Biochemist: The target is a response regulatory domain-containing protein from an unclassified Loktanella: MGHAGRNTRALIVEPDADLGRLWARHLEHLDIDVVLTATAPAAVTALEAGGFDVIVINLEQDNGSALAVADVASLRHPRANVVFVTSGRFFSDGSIFAFSGNARMMVQSTTPPDDLAQIVRHYGSGVSPADAVPQSPAKD

The starting nanobody is: QVQLQESGGGLVQAGGSLRLSCAVSGITFSEAHLYWYRQAPGKQRELVAIISPEGSPTYADSAKGRFTISRDNTKNTVYLQMDNLKPEDTAVYYCNALSENILYWGQGTQVTVSS

This is the structural model for those sequences.
């Protein structure tokens, strides 16, 4: 299983498991490796382990938890791009871009999955994945 | 009922040190990620440091080498040791806790660094 070649790696933070799996399937069709998480703490834990080129965050977590994930992404993966997904009006005025330097795009949750997958591929291809991941020694 | 209570702010001369504390109740502290943010007047809020439940810290570039985040799970308290303070560090500092998919905010403590 361990090839030296590297697919784009995406983190998806999506509380709705069916929607998250739908997005993951479309991304995997584009040869993107997907880590799917349902909660902000799980996403932060995944970000601490490293290795992402693009991070997709559903803002339906509201109350600031999505921003906490984005802030960790900014610190641990400074070259990874963040794509926000929303079904509502939170941060629709663009204020989320003021909170996260990695934020590149906000899309509606009704965006067709193929369109979302192309957006994620685009933002996952523009940054070197190795520069955003803390160096870990090889496991013994 | 979740409460985050910051303390330790104040006025300090440039080059000095302060230690901020944040006592947290109402969550499972040992499982939470703890954060320090700051916001200077007229500026955007900025993440300063994070500490994982396991005690692993991550710092913003502005804090590296000068600030140290730590946690004491027996006291449910997160700390920010700030050394070699500069006037640019003047801000309200907020403690945050991420627990059960909610980000909880403290009320903030003022840090003022005079030249």
């Amino acid at each position: 299983m361990g090839h030296a070649g590297r697919n784009t790696r995406a983190l998806i933070v999506e509380p709705d498991a069916d929607l998250g799996r739908l997005w993951a399937r479309h991304l995997e069709h584009l040869d993107i490796d997907v880590v799917l998480t349902a909660t902000a703490p799980a996403a932060v834990t995944a970000l601490e382990a490293g290795g992402f080129d693009v991070i997709v965050i559903n803002l339906e977590q509201d109350n600031g938890s999505a921003l906490a994930v984005a802030d960790v992404a900014s610190l641990r993966h400074p070259r990874a791009n963040v794509v926000f997904v929303t079904s509502g009006r939170f941060f629709s005025d663009g204020s989320i871009f003021a909170f996260s330097g990695n934020a590149r795009m906000m899309v509606q949750s009704t965006t067709p999955p193929d369109d979302l997958a192309q957006i994620v591929r685009h933002y996952g291809s523009g940054v070197s994945p190795a520069d955003a991941v803390p160096q870990s020694p090889a496991k013994d | 009922q979740v409460q985050l209570q910051e303390s330790g702010g104040g006025l300090v001369q440039a080059g000095g040190s302060l230690r901020l504390s944040c006592a947290v109740s109402g969550i499972t502290f040992s499982e939470a990620h703890l954060y320090w943010y700051r916001q200077a007047p007229g500026k955007q809020r900025e993440l300063v440091a994070i500490i994982s439940p396991e005690g692993s810290p991550t710092y913003a570039d502005s804090a590296k080498g000068r600030f140290t985040i730590s946690r004491d799970n027996t006291k449910n308290t997160v700390y920010l040791q700030m050394d070699n303070l500069k006037p640019e560090d003047t801000a309200v500092y907020y403690c945050n806790a991420l627990s059960e998919n909610i980000l909880y905010w403290g009320q903030g403590t003022q840090v003022t660094v005079s030249s």

How does it sit?

Structural biologist: Every structure and binding effect here is computed, with nothing measured, and numbering runs sequentially along each chain. The nanobody lies across a largely helical surface. Its CDR3 covers target T39 to P41 and G64 to A68, while CDR1 reaches V44, E48, A68 and V72. CDR2 meets target V72, L75 and R76, and framework Y37 and L47 rest against target D71.

Biochemist: Take N101->D, I102->T and L103->Y together. Binder N101 touches target T39 and hydrogen-bonds to A40 and S65, I102 grazes N63 and S65, and L103 lies on G64 and A68. Is this variant at least as good as the start?

Structural biologist: Yes, it is predicted to match it, so the start remains the baseline. D101 keeps the bond to the target's A40 backbone, and its own backbone now bonds to N63. Y103 covers what leucine did, and T102 only brushes N63. Individual effects could be small or could cancel.

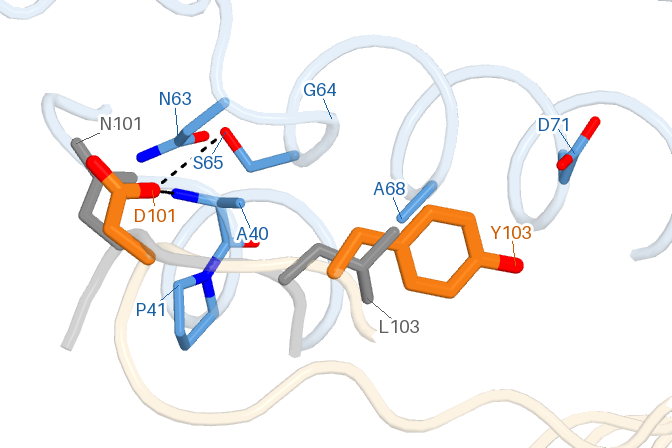
N101->D and L103->Y near target A40, N63, G64 and A68, with old side chains gray, new ones orange and target residues blue. Only one of the repeated predictions is pictured each time, with dashes for its possible hydrogen bonds; the text counts only contacts that most of the models share.

Biochemist: Binder I50 rests on target V72 and L75. Would ordering I50->Y give me a better binder?

Structural biologist: Yes, a better one by prediction, and it becomes the baseline. Tyrosine keeps target V72, gives up L75, and reaches V44 and E48, hydrogen-bonding to the latter. It probably suits a spot where hydrophobic surface borders a carboxylate, offering a ring to one and a hydroxyl to the other.

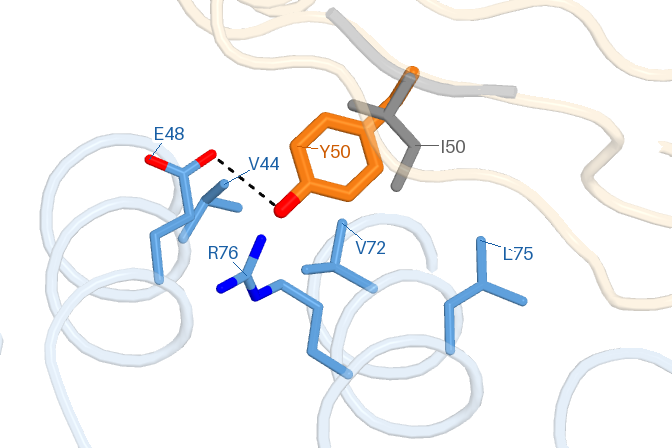
I50->Y among target V44, E48, V72 and L75.

Biochemist: Binder T58 lies against target L75 and R76 and hydrogen-bonds to R76. Would you expect T58->Y to help?

Structural biologist: No, modelled engagement seems unaffected, and T58 stays. The ring touches target E48 and R76 but loses L75 and the hydrogen bond, which looks like an even trade.

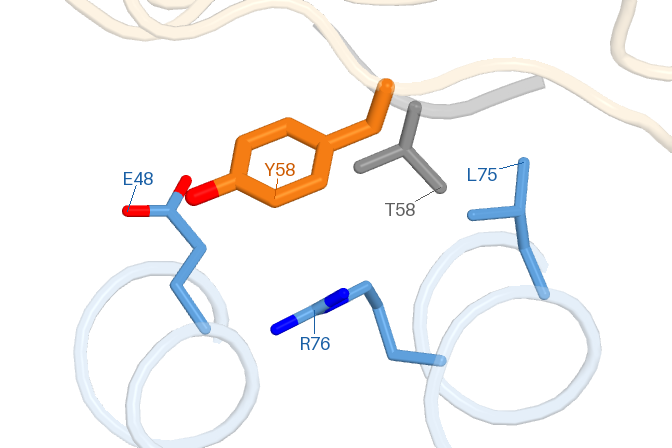
T58->Y beside target E48, L75 and R76.

Biochemist: Binder Y50 contacts target V44, E48 and V72; L98 contacts A40, P41 and S65; and L103 contacts G64 and A68. If I introduce Y50->L, L98->E and L103->S, does binding go down?

Structural biologist: Yes, predicted binding drops sharply, so the baseline stands. The variant has no reliable placement on the target, leaving no contacts to read. Losing the tyrosine hydroxyl, putting charge on a nonpolar patch and shrinking a leucine could each contribute.

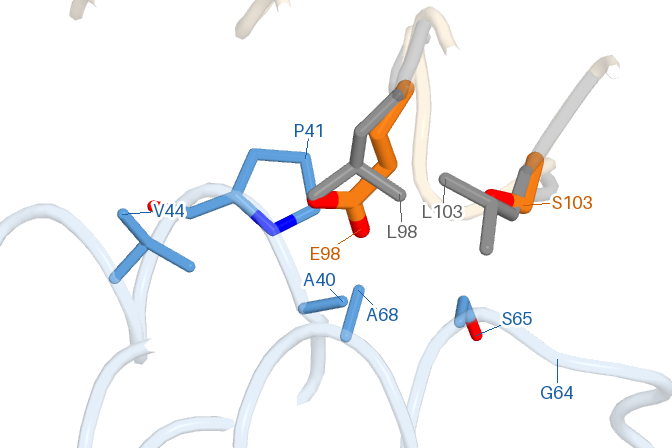
L98->E and L103->S, laid onto the earlier design's pose, near target A40, P41, G64 and A68.

Biochemist: In the binder, Y35 sits on target A68 and V72, S52 just reaches E48, and Y59 skims L75. How would Y35->H, S52->R and Y59->W change engagement?

Structural biologist: They are predicted to weaken it greatly, and none is kept. Again the binding geometry is uncertain. A more polar residue at binder position 35 or extra bulk in CDR2 might be responsible, but the three cannot be separated.

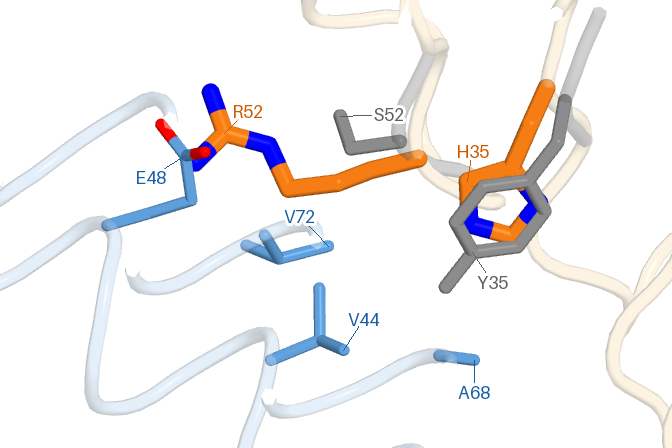
Y35->H and S52->R near target V44, E48, A68 and V72.

Biochemist: Back at binder T58, with its packing on target L75 and R76 and its hydrogen bond to R76, does T58->I at least equal the baseline?

Structural biologist: Yes, it is predicted to surpass it, and I58 is carried forward. Isoleucine touches both target residues without the hydrogen bond. The likely gain is nonpolar contact with L75 and the aliphatic stem of R76. Tyrosine also adds carbon, but it loses L75, so shape seems to matter.

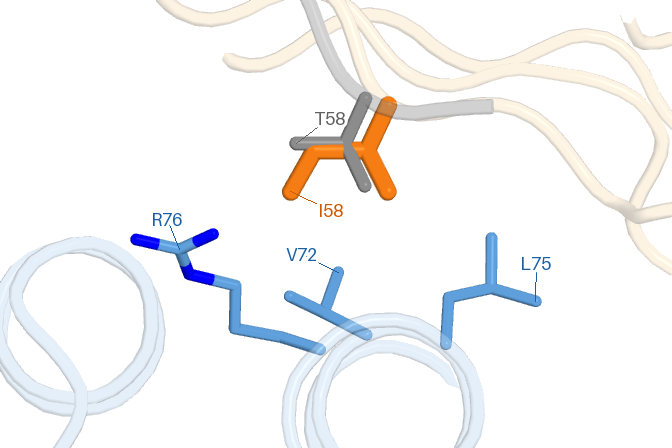
T58->I next to target V72, L75 and R76.

Biochemist: Binder N101 now touches target T39 and P41 and bonds to the A40 backbone. Is N101->T worth ordering as an upgrade?

Structural biologist: No, it is expected to bind worse, so asparagine stays. Threonine loses all of those contacts and makes only a backbone hydrogen bond to target N63. It may be too short to reach A40, a bond that aspartate preserved in the earlier combination.

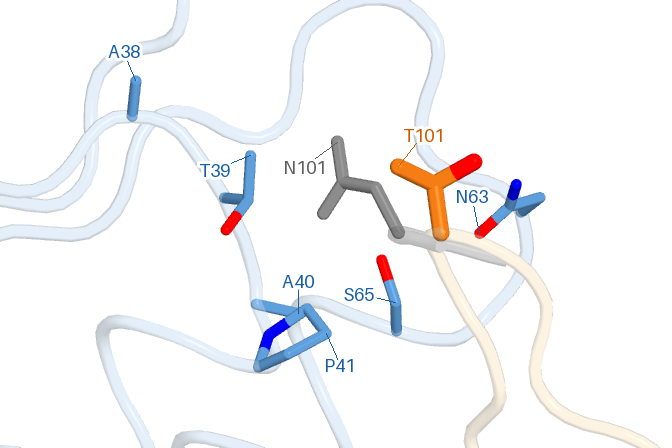
N101->T near target T39, A40, P41 and N63.

Biochemist: Binder S52 hardly meets target E48. Should S52->I help it engage?

Structural biologist: No, the prediction is about the same, and serine remains. Isoleucine does pack against target E48, and binder Y50 gains L75. However, Y50 loses target V44, and binder Y35 loses A68 and V72, so gains and losses may offset.

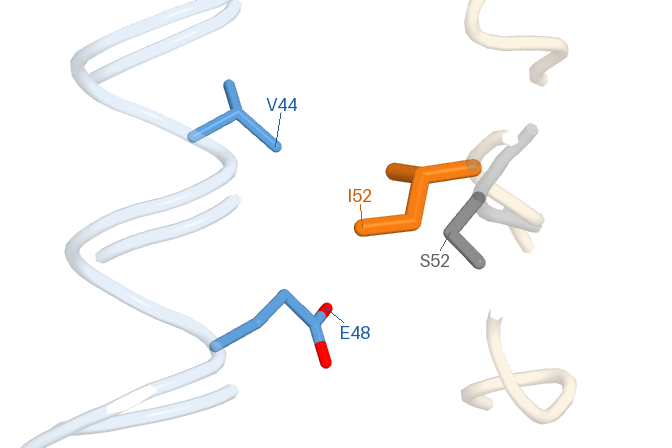
S52->I beside target V44 and E48.

Biochemist: Binder H33, in CDR1, rests against target P41 and V44. Does binding fall with H33->I?

Structural biologist: Yes, it falls steeply in the prediction, and histidine is retained. Isoleucine touches the same two target residues. Binder N101 loses target P41, but an unfavorable approach between binder E54 and target E48 also disappears. The contacts don't explain so large a loss; histidine's flat shape or polarity may matter.

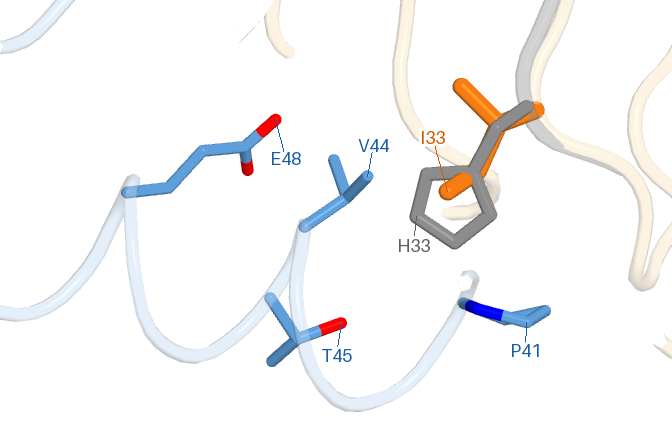
H33->I near target P41, V44, T45 and E48.

Biochemist: Binder E100 only grazes target P41. What does reversing its charge with E100->K do to engagement?

Structural biologist: It leaves computed engagement unchanged, and the baseline keeps E100. Lysine is just as marginal at target P41, suggesting that this side chain mostly faces solvent.

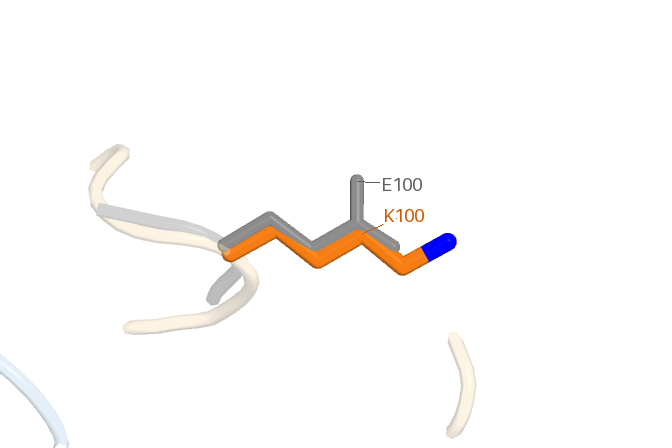
E100->K, with no target residue close enough to be drawn.

Biochemist: Binder L103 covers target G64 and A68. Does L103->Y alone clear the bar set by the baseline?

Structural biologist: Yes, but it is only predicted to match it, so leucine stays. Tyrosine covers the same pair, while binder Y35 gains a hydrogen bond to the target's A68 backbone and binder L98 gains contact with A68. These additions bring no clear benefit. Small glycine and alanine probably leave room for either side chain.

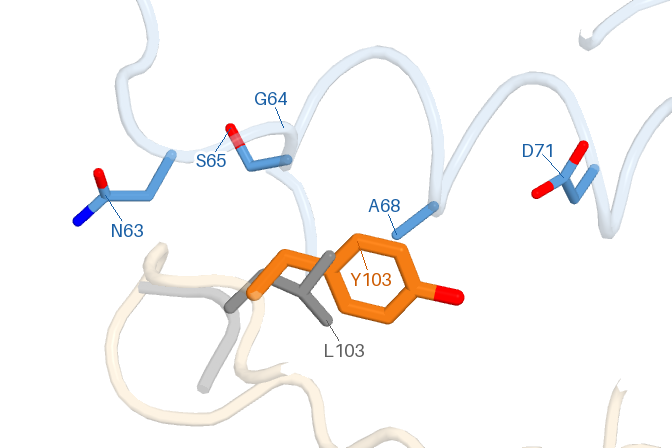
L103->Y over target G64, S65 and A68.

Biochemist: Binder I58 sits against target L75 and R76. Would I get a better binder by ordering I58->V?

Structural biologist: No, a worse one by prediction, and I58 remains. Valine reaches the same target residues with one carbon fewer, presumably covering them less fully. With threonine also trailing isoleucine, that extra nonpolar reach appears useful.

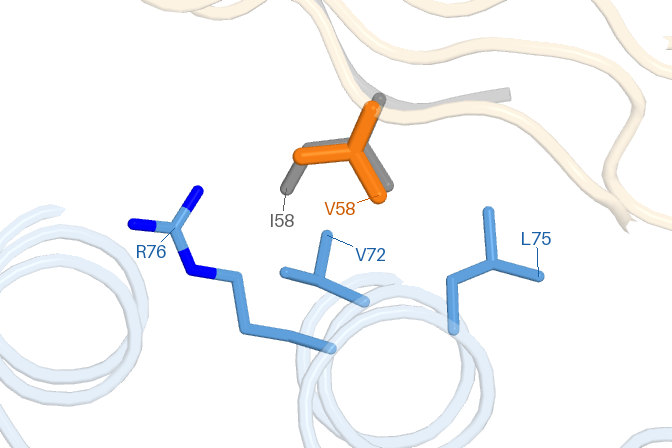
I58->V next to target V72, L75 and R76.

Biochemist: Binder Y35 contacts target A68 and V72, L98 contacts A40 and P41, and I102 brushes N63. Would you expect Y35->M, L98->V and I102->T to help?

Structural biologist: No, the model says they should hinder engagement severely, so the baseline holds. M35 keeps only target A68, and V98 only P41. Binder N101 loses target P41 and binder L103 loses A68, although the backbones of T102 and N101 bond to target S65. Thinner packing may be the cause, with no single substitution isolated.

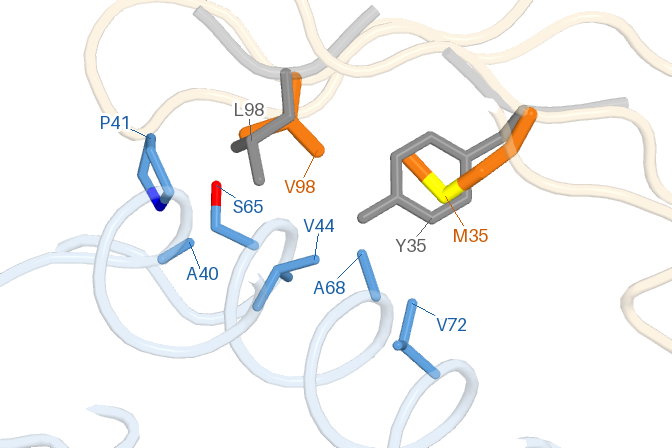
L98->V and Y35->M near target A40, P41, A68 and V72.

Biochemist: Suppose I introduce Y35->M, S52->N and I102->T, where the old binder residues lie on target A68 and V72, skim E48 and skim N63, respectively. Does binding go down?

Structural biologist: No, predicted binding goes up, and all three enter the baseline. N52 packs against target E48 and hydrogen-bonds to it, T102 settles on N63, and M35 holds A68. Binder E54 no longer crowds the like charge of target E48, though binder N101 loses P41. The previous variant shares Y35->M and I102->T, so the difference lies in keeping L98, adding N52, or both. An amide donor plausibly suits that carboxylate.

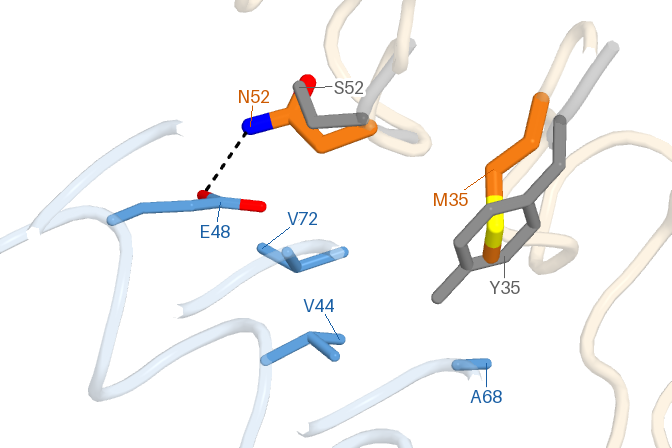
Y35->M and S52->N near target V44, E48, A68 and V72.

Biochemist: Binder L98 now touches target A40, P41, V44 and S65. How would L98->I alter engagement?

Structural biologist: Modelled engagement is essentially unchanged, and leucine stays. Isoleucine keeps target A40 and P41, exchanging V44 and S65 for A68. Binder L103 picks up target S65, while binder T102 loses N63. An equally large hydrophobe seems to serve about as well.

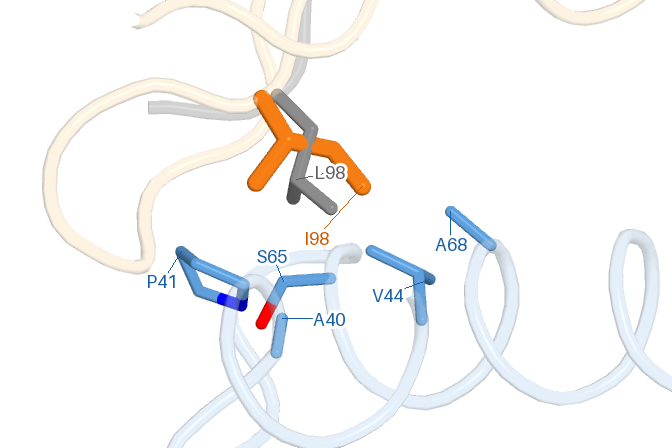
L98->I among target A40, P41, V44, S65 and A68.

Biochemist: Which design comes out best overall?

Structural biologist: The one carrying Y35->M, I50->Y, S52->N, T58->I and I102->T. It is predicted to bind far better than the start, with a confidently modelled interface.

Its sequence is: QVQLQESGGGLVQAGGSLRLSCAVSGITFSEAHLMWYRQAPGKQRELVAYINPEGSPIYADSAKGRFTISRDNTKNTVYLQMDNLKPEDTAVYYCNALSENTLYWGQGTQVTVSS

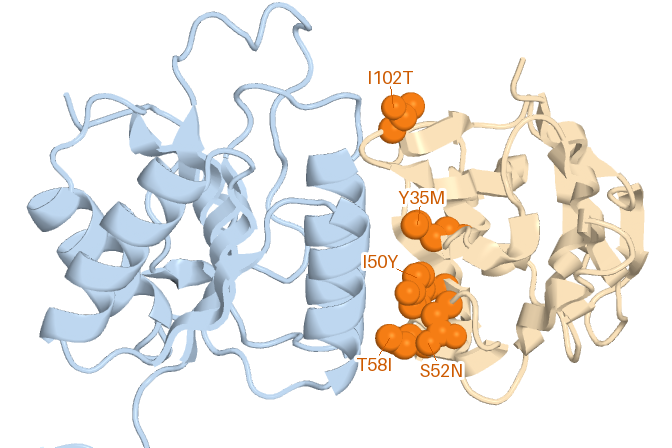
The whole final complex, with the target pale blue, the binder pale orange and side chains that differ from the start as orange spheres.

Biochemist: So what does this target want from a binder?

Structural biologist: The predictions favor hydrogen-bond donors at target E48, supplied by binder Y50 and N52, though N52 is never assessed alone. They favor isoleucine at binder 58 against target L75 and R76, histidine at 33 against P41 and V44, and asparagine at 101 reaching the A40 backbone. Leucine or isoleucine suits binder 98 over target A40 and P41, and leucine or tyrosine suits 103 over G64 and A68. Binder Y37 and L47 also carry the interface around target D71, but are never varied, while position 100 tolerates either charge.

They argue against isoleucine at binder 33, valine at 58 and threonine at 101. A smaller or charged residue at 98 is suspect too, although that evidence comes only from combined substitutions.